The target is inositol monophosphatase from Gammaproteobacteria: MQPMVNLALRVLREAGEELVHAVERFDFERSSDQDISKFVADSAIRTEKTIIFKLRKHFPEDTFQGRETGTSNNEEQTGNTWLINPLEGQENFRSGLPVYSLVLACQIAGKTEHALIINPVTGQEFTASRGRGAELSGRRMRASSKTKLSQAIVGIKFPGLAQDERNDRIRARIGNLSQQTRMIRALGDDALTLAHLAAGHMDAAWLNNVDSLTLQAGALIAKEAGVLLTDFSGGPDFESEGDVIASNPKLLKSVIKGSL

The starting binder is a nanobody, numbered sequentially along its chain: DVQLVESGGGLVQAGGSLRLSCAASGFTLSDYNTYWGRQAPGKGREWVSGIISEADLEYYASSVKGRFTISRDNAKNTLYLQMNNLKPEDTALYYCATKNNSPSSENYNELYWGQGTQVTVSS

The predicted pose of the binder on its target:
């Protein structure tokens, strides 16, 4: 475990404990939908600020880019860049489903060097460092070696409710995949989907519109566990739209074809 | 030390064919994911075709699928793009690129580009 990753893990554990305590104390029963939406938004913002505050104490010259609070400006950089999604799986968090995560990546010289995804409810900690492999709670992890789509569990994400041609095509493609796989899983958390894939708990992922900060962390963790990532056509640009196929190399062609 | 040199471009009439070559030196192409990209005048770059060796996968953009064929000769360390039934909209600067997506490689996620070869398709 890299020293910077150990420090970042301590920061995320502390922030995650506060997040879990906040949701445990919140009175969902006596709150309106608007109150719940505000609570979720405020929790994400507070969690991000806590992470940044604690990291900045150790890395005062680094830049921090948070999903909730924005961003580095155009000022001269002398340190590393931290990418933060303080609460992935917000709809699960909103409804009390214990499937949400804190996501952190550190970029050094413009490349993602370290990535962390923590489920603060289960205590699972998914980490990777570039060129050094991937770990689940301090133990080496790798993607599965399955070769047949019919034996695969595939993580998916349904698109939003908007009725348009893109979302209709995505729904149809998910339907095609579901007819050819052992099982599909829609966890509601793109970070944990990629992390569990990296751990071999699922065999592939077919995800649309993944948040860019989450993808930087999830892609490194998955790649360090032996996962290949492409866009939906097998091309190299999965980052621009966040449309991602991820699997071990032997399944990738089957997932692409099965999603047609 | 690391170089990618494209050749085979030129002027061709619509419906014609060209074969592009990309000679690599300073590294072994088969250790990398390898791609052809293009940039039409006044437009952004787009990916055209690629080989993902670990997945035994050939990628083609929808605009060229069925007309273009990517291949690689590992003994010559050379990537090829066979372009058939060319159309005026295929007019572009064509370049090869490599990107190592393997986490076990020290060159992980590095992107190398060639200078490109011009393809002009007249109507």
């Amino acid at each position: 475990m890299q020293p910077m990753v150990n420090l970042a893990l301590r920061v995320l554990r502390e922030a995650g404990e506060e997040l879990v305590h906040a949701v445990e104390r919140f009175d969902f029963e006596r709150s309106s939908d608007q109150d719940i939406s505000k609570f979720v938004a405020d929790s994400a913002i507070r969690t991000e600020k806590t992470i940044i505050f604690k990291l900045r104490k150790h890395f005062p010259e680094d830049t921090f880019q948070g999903r909730e609070t924005g961003t580095s400006n155009n000022e001269e950089q002398t340190g590393n860049t931290w990418l933060i999604n303080p609460l992935e799986g917000q709809e699960n968090f909103r409804s009390g489903l214990p499937v949400y995560s804190l996501v952190l990546a550190c970029q050094i010289a413009g490349k993602t060097e370290h990535a962390l995804i923590i489920n603060p409810v289960t205590g699972q900690e998914f980490t990777a460092s570039r060129g050094r492999g991937a770990e689940l709670s301090g133990r080496r992890m790798r993607a599965s070696s399955k070769t047949k789509l019919s034996q695969a569990i595939v993580g998916i994400k349904f698109p939003g409710l908007a009725q348009d041609e893109r979302n209709d095509r995505i729904r149809a493609r998910i339907g095609n995949l579901s007819q050819q796989t052992r099982m599909i899983r829609a966890l509601g958390d793109d970070a944990l989907t990629l992390a569990h894939l990296a751990a071999g708990h699922m065999d592939a992922a077919w995800l649309n519109n993944v948040d860019s900060l989450t993808l930087q962390a999830g892609a490194l963790i998955a790649k360090e566990a032996g996962v290949l990532l492409t866009d939906f056509s097998g091309g190299p640009d999965f980052e621009s739209e966040g449309d991602v196929i991820a699997s071990n190399p032997k399944l990738l062609k089957s997932v692409i074809k099965g999603s047609l | 030390d690391v170089q990618l040199v494209e050749s085979g471009g030129g002027l061709v009439q619509a419906g014609g064919s060209l074969r592009l070559s990309c000679a690599a030196s300073g590294f072994t192409l088969s250790d990398y994911n390898t791609y052809w990209g293009r940039q039409a005048p006044g437009k952004g770059r787009e990916w055209v075709s690629g080989i993902i060796s670990e997945a035994d996968l050939e990628y083609y953009a929808s605009s060229v699928k069925g007309r273009f064929t990517i291949s690689r000769d590992n003994a010559k360390n050379t990537l090829y793009l066979q372009m058939n039934n060319l159309k005026p909209e295929d007019t572009a600067l064509y370049y090869c690129a490599t990107k190592n997506n393997s986490p076990s490689s020290e060159n992980y996620n590095e992107l190398y580009w060639g200078q490109g070869t011009q393809v002009t398709v007249s109507s």

Every structure and outcome here is a computed prediction, with nothing measured in a lab.

Problem: The binder's Asn101, in CDR3, only grazes the target's Leu228. What happens on changing asparagine 101 to aspartate?

Solution: Predicted affinity rises, and this variant becomes the parent, the design that further changes build on. Asp101 forms a salt bridge with target Lys223, the likely source of the gain. Binder Ser105 and Glu106 also pick up backbone hydrogen bonds to target Arg130 and Lys111, respectively.

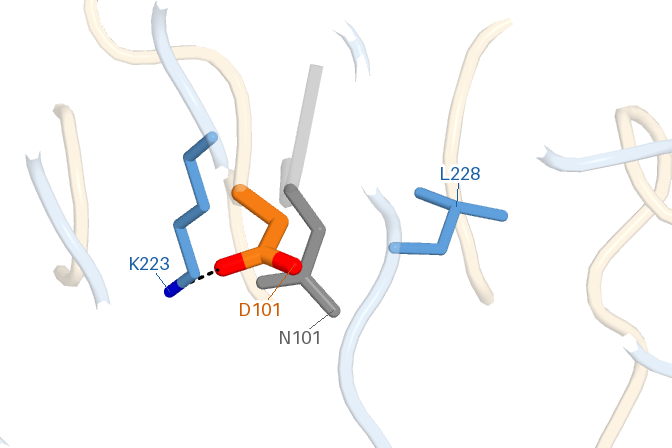
Asparagine 101 to aspartate beside Lys223 and Leu228, with the old side chain gray, the new one orange and target residues blue. The close-ups each come from a single predicted structure, whose polar contacts are dashed; only those that persist from model to model count as bonds in the text.

Problem: Binder Glu54 rests on target Pro249, Tyr59 lies along Ser233 to Gly235, Ser105 hydrogen bonds to Arg130, and Tyr108 touches Arg130, Leu220 and Lys223. What comes of changing glutamate 54 to methionine, tyrosine 59 to tryptophan, serine 105 to tyrosine and tyrosine 108 to serine?

Solution: Predicted affinity holds about level, so the parent stays. Met54 adds target Leu228, and Trp59 reaches Pro236 and hydrogen bonds to Ser233. Ser108 makes only a backbone hydrogen bond to Arg130, while Tyr105 loses its own. Gains and losses may cancel.

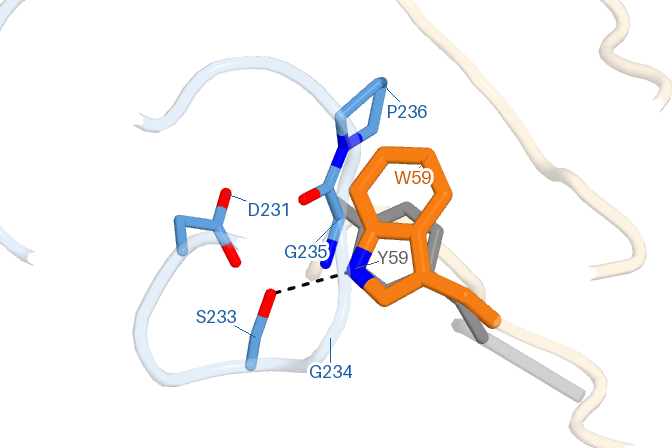
Tyrosine 59 to tryptophan, with target Asp231 and Ser233 to Pro236.

Problem: Binder Ile52 brushes target Leu228, Thr230 and Gly234, Ala55 sits against Pro249 and Leu252, and Glu110 pairs with Lys111. What if we change isoleucine 52 to valine, alanine 55 to methionine and glutamate 110 to aspartate?

Solution: Predicted affinity falls sharply, and no reliable complex emerges. Methionine may be too large for alanine's spot, though any of the three changes could be responsible.

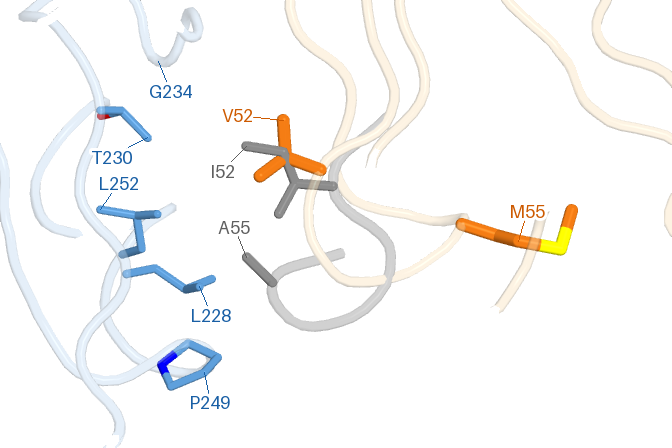
Alanine 55 to methionine and isoleucine 52 to valine, overlaid on the parent's pose near target Leu228, Pro249 and Leu252.

Problem: In CDR2, binder Leu57 leans on Ile256 in a target helix. How does changing leucine 57 to glutamate play out?

Solution: This single change brings a steep fall in predicted affinity and leaves the binder's placement uncertain. A carboxylate is probably a poor partner for the hydrophobic surface that leucine covers.

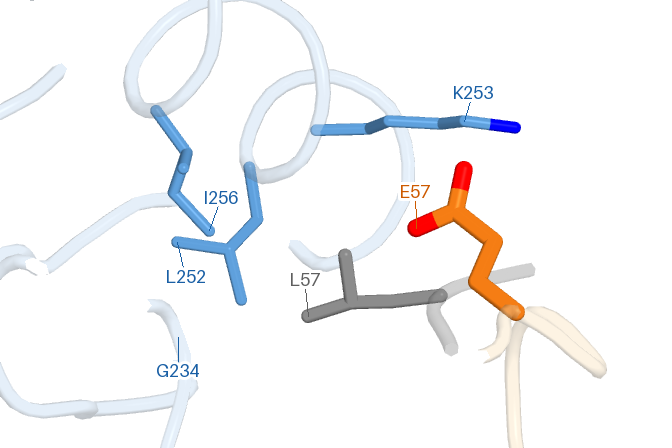
Leucine 57 to glutamate, overlaid on the parent's pose near target Leu252, Lys253 and Ile256.

Problem: Binder Asn33 and Ser102 have no consistent target partner, while Glu110 forms a salt bridge with target Lys111. What follows from changing asparagine 33 to aspartate, serine 102 to arginine and glutamate 110 to arginine?

Solution: Predicted affinity hardly moves, and the parent is kept. None of the new side chains settles on the target. The bridge to Lys111 disappears, suggesting that it is dispensable.

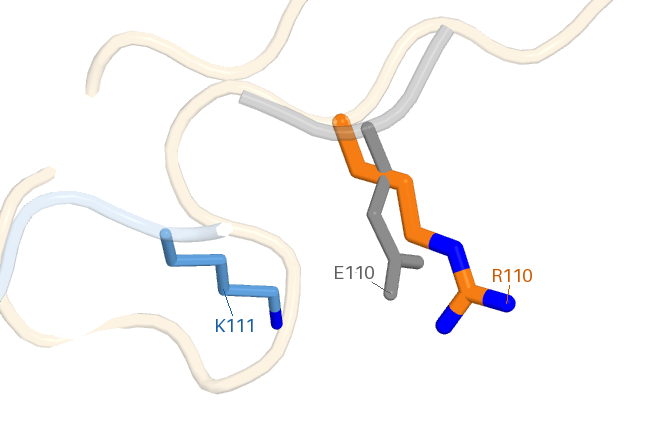
Glutamate 110 to arginine, with target Lys111.

Problem: Binder Ile52 skims target Leu228, Thr230 and Gly234, Leu57 touches Ile256, and Asp101 pairs with Lys223. What about isoleucine 52 to valine, leucine 57 to phenylalanine and aspartate 101 to proline?

Solution: Predicted affinity falls a long way. Val52 meets target Leu228 and Phe57 spreads over Gly234, Lys253 and Ile256, but CDR3 loses its salt bridge to Lys223 and backbone hydrogen bonds to Arg130 and Lys111. Those links arrive with Asp101, which makes the proline a plausible but unproven cause.

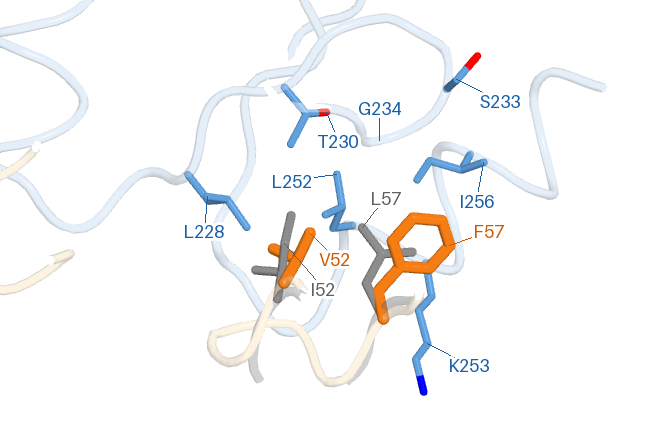
Leucine 57 to phenylalanine and isoleucine 52 to valine, with target Leu228, Gly234, Lys253 and Ile256.

Problem: Binder Glu54 touches target Pro249, whereas Ser53 and Asn109 make no lasting contact. What is the effect of serine 53 to proline, glutamate 54 to glutamine and asparagine 109 to glycine?

Solution: Predicted affinity rises, and all three changes enter the parent. Gln54 adds contact with target Leu228, while Pro53 and Gly109 gain no partner and some contacts elsewhere drop away. The contacts don't clearly explain the gain; the two loops may simply adopt more favorable shapes.

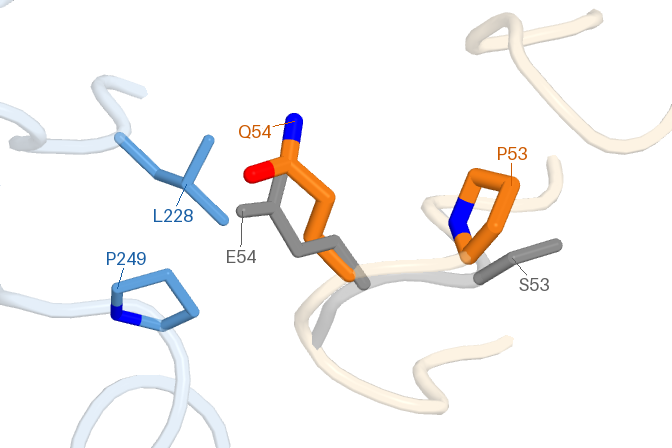
Glutamate 54 to glutamine and serine 53 to proline, with target Leu228 and Pro249.

Problem: Binder Asn107 lies in CDR3 without a regular target contact. Does changing asparagine 107 to leucine matter?

Solution: Predicted affinity is essentially unchanged, and the parent keeps asparagine. Leucine finds no partner either, which likely explains the indifference.

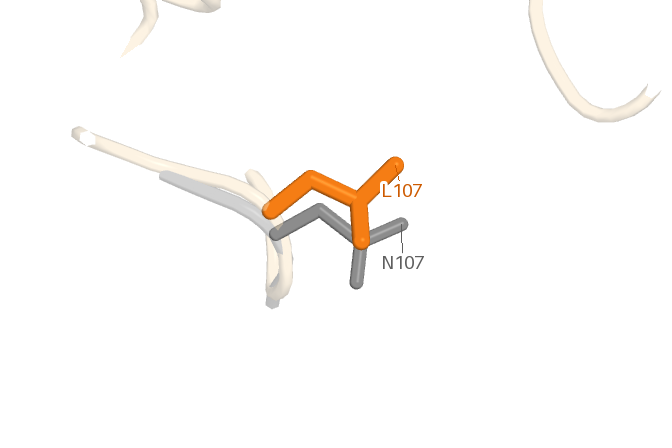
Asparagine 107 to leucine, with no target residue near enough to draw.

Problem: Binder Tyr35, in CDR1, lies against target Pro236. What does changing tyrosine 35 to valine do?

Solution: The result is a large fall in predicted affinity. Val35 loses Pro236, and despite some new contacts elsewhere, binder Leu57, Tyr59 and Tyr108 each give up a partner. Aromatic rings stack well on proline, and valine seems too short to substitute.

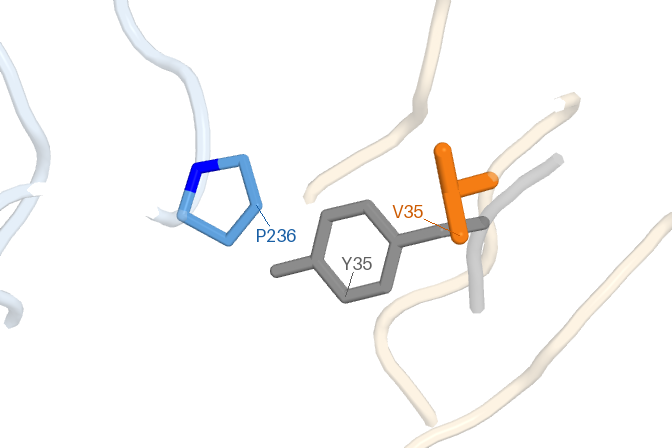
Tyrosine 35 to valine, with target Pro236.

Problem: Binder Gln54 touches target Leu228 and Pro249, Tyr59 covers Ser233 to Pro236, and Pro103 meets Glu224 and shares a backbone hydrogen bond with Gly131. How does the design fare with glutamine 54 to tyrosine, tyrosine 59 to histidine and proline 103 to arginine?

Solution: Predicted affinity falls heavily, with no dependable binding arrangement to inspect. Histidine may cover the target loop less well, and removing proline may loosen CDR3, but the effects cannot be separated.

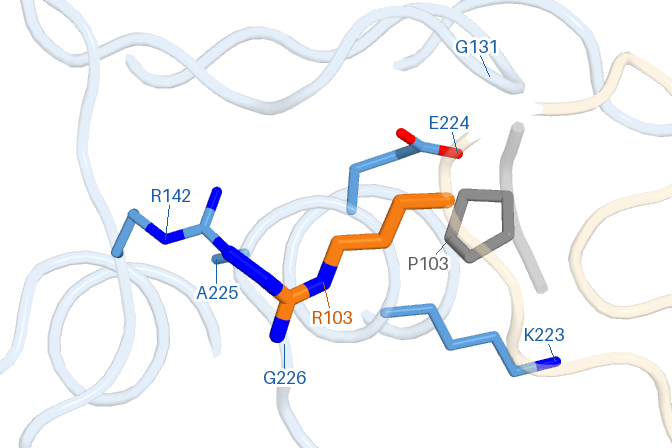
Proline 103 to arginine, with target Gly131, Arg142, Lys223 and Glu224.

Problem: Binder Tyr35 and Tyr59 share target Pro236, Ala55 touches Leu252, and Tyr108 meets Arg130, Leu220 and Lys223. What happens with tyrosine 35 to tryptophan, alanine 55 to glycine, tyrosine 59 to valine and tyrosine 108 to asparagine?

Solution: Predicted affinity falls far below the parent's, and the binder cannot be placed with confidence. Removing two aromatic rings while enlarging another probably disrupts too much of the fit.

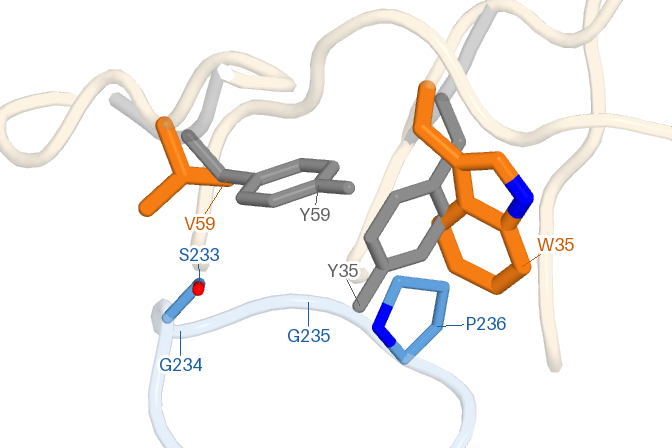
Tyrosine 59 to valine and tyrosine 35 to tryptophan, overlaid on the parent's pose beside target Ser233 to Pro236.

Problem: The parent's Tyr35 rests on target Pro236. What if only its hydroxyl goes, by changing tyrosine 35 to phenylalanine?

Solution: Predicted affinity falls, though less than with valine. Phe35 keeps the Pro236 contact, so the ring appears to do part of the job. The hydroxyl seems to matter too, for reasons the contacts don't reveal.

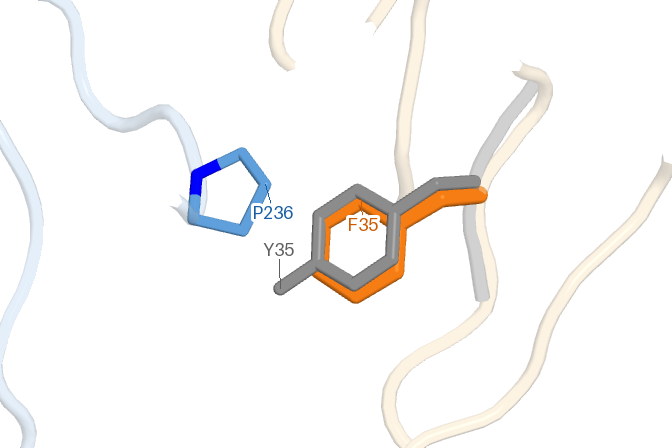
Tyrosine 35 to phenylalanine, with target Pro236.

Problem: Binder Ala55 and Leu57 both touch target Leu252, Leu57 also meets Ile256, and Lys99 sits near the similarly charged Lys223. Where do alanine 55 to asparagine, leucine 57 to glutamine and lysine 99 to arginine lead?

Solution: They lead to a sharp fall in predicted affinity and no trustworthy pose. Polar amides likely suit the hydrophobic helix face poorly, echoing glutamate at position 57, although Arg99 may contribute.

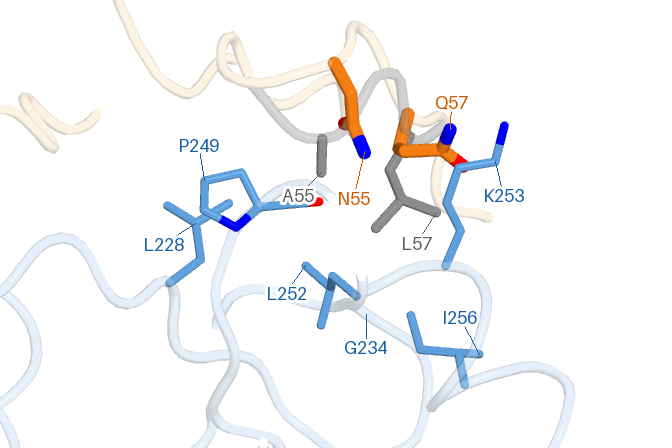
Leucine 57 to glutamine and alanine 55 to asparagine, overlaid on the parent's pose near target Pro249, Leu252 and Ile256.

Problem: Binder Gln54 touches target Leu228 and Pro249, Glu110 pairs with Lys111, and Asn33 and Ser102 lack stable partners. What results from asparagine 33 to aspartate, glutamine 54 to glutamate, serine 102 to arginine and glutamate 110 to arginine?

Solution: Predicted affinity rises, making this variant the parent. Arg102 now lies on target Leu228, Asp101 nestles against Lys223, and binder Lys99 is no longer close to that lysine. Three of these changes are neutral together on an earlier parent, so the benefit may depend on Pro53, Gly109 or the return of Glu54.

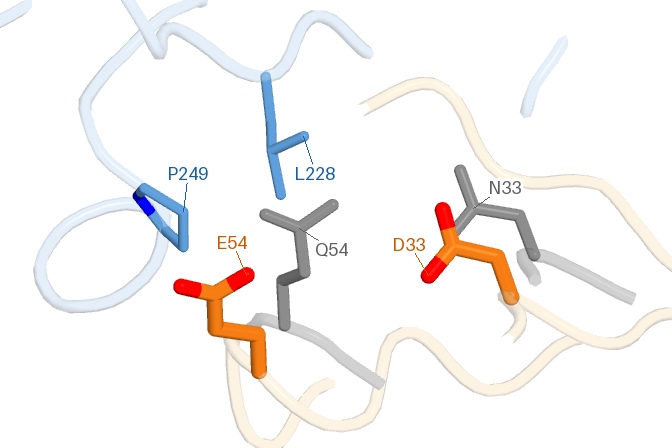
Glutamine 54 to glutamate and asparagine 33 to aspartate, with target Leu228 and Pro249.

Problem: Binder Tyr108 now lies against target Arg130. How does changing tyrosine 108 to histidine turn out?

Solution: Predicted affinity falls. His108 still touches Arg130 and adds a backbone hydrogen bond to it, but binder Pro103 loses contact with target Lys223. The larger tyrosine ring may be a better partner for arginine and a better support for the loop.

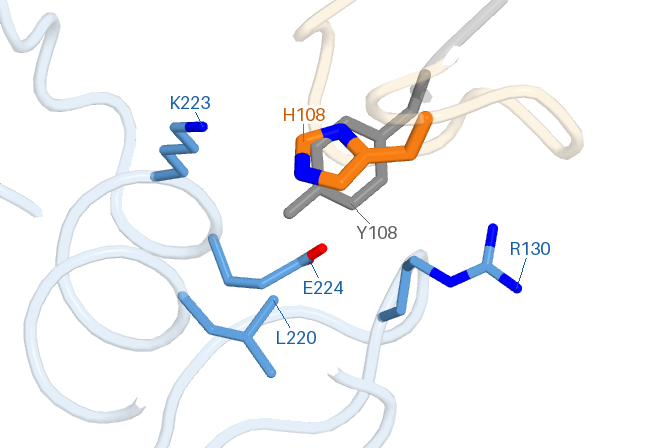
Tyrosine 108 to histidine, with the parent overlaid on the variant's pose near target Arg130, Leu220, Lys223 and Glu224.

Problem: Binder Glu54 and Ala55 touch target Pro249, Ala55 also meets Leu252, Arg102 rests on Leu228, and Tyr108 on Arg130. What about glutamate 54 to tyrosine, alanine 55 to phenylalanine, arginine 102 to aspartate and tyrosine 108 to tryptophan?

Solution: Predicted affinity falls steeply, and the modelled complex becomes unreliable. Crowding at position 55 is one possibility, but two other enlarged side chains and a charge reversal accompany it.

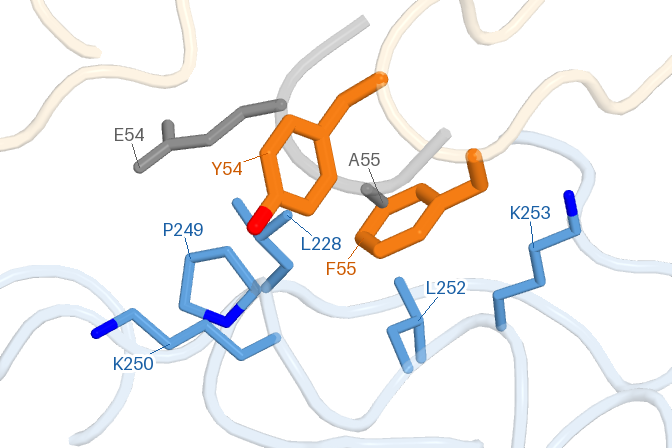
Alanine 55 to phenylalanine and glutamate 54 to tyrosine, with target Leu228, Pro249 and Leu252.

The best design overall carries Asp33, Pro53, Asp101, Arg102, Gly109 and Arg110. Its interface is confidently modelled, and its predicted affinity is far above that of the start.

Its sequence is: DVQLVESGGGLVQAGGSLRLSCAASGFTLSDYDTYWGRQAPGKGREWVSGIIPEADLEYYASSVKGRFTISRDNAKNTLYLQMNNLKPEDTALYYCATKNDRPSSENYGRLYWGQGTQVTVSS

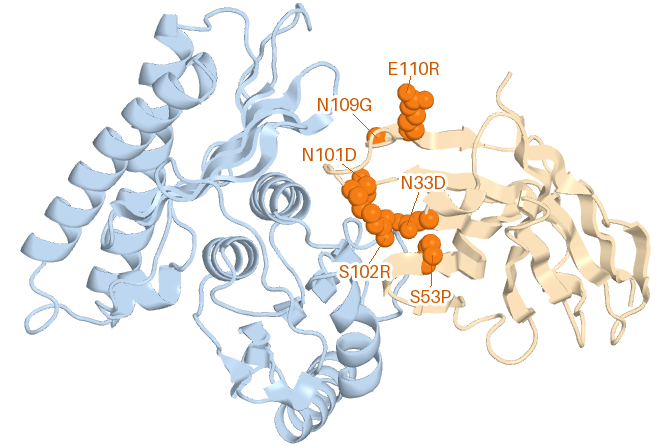
The final complex, with the target pale blue, the binder pale orange and side chains that differ from the start as orange spheres.

For this target, the predictions favor an aspartate at binder position 101 facing target Lys223, the one gain traced to a single change. They also favor aromatic cover for the target loop from Ser233 to Pro236, supplied by binder Tyr35, Trp47 and Tyr59, with tyrosine preferred over phenylalanine or valine at 35.

Along the target helix from Pro249 to Ile256, the favored binder has a small Ala55 and a hydrophobic Leu57, while Asp56, never varied, pairs with target Lys253. In CDR3, Tyr108 lies on target Arg130, Pro103 on Lys223 and Glu224, and Arg102 on Leu228. Binder positions 107 and 110 appear more forgiving.

The predictions argue against a negative charge at binder position 57 and against shrinking Tyr35 or Tyr108. Less certainly, since these changes come in groups, they discourage polar side chains at 55 and 57, bulk at 55, and giving up the salt bridge at 101.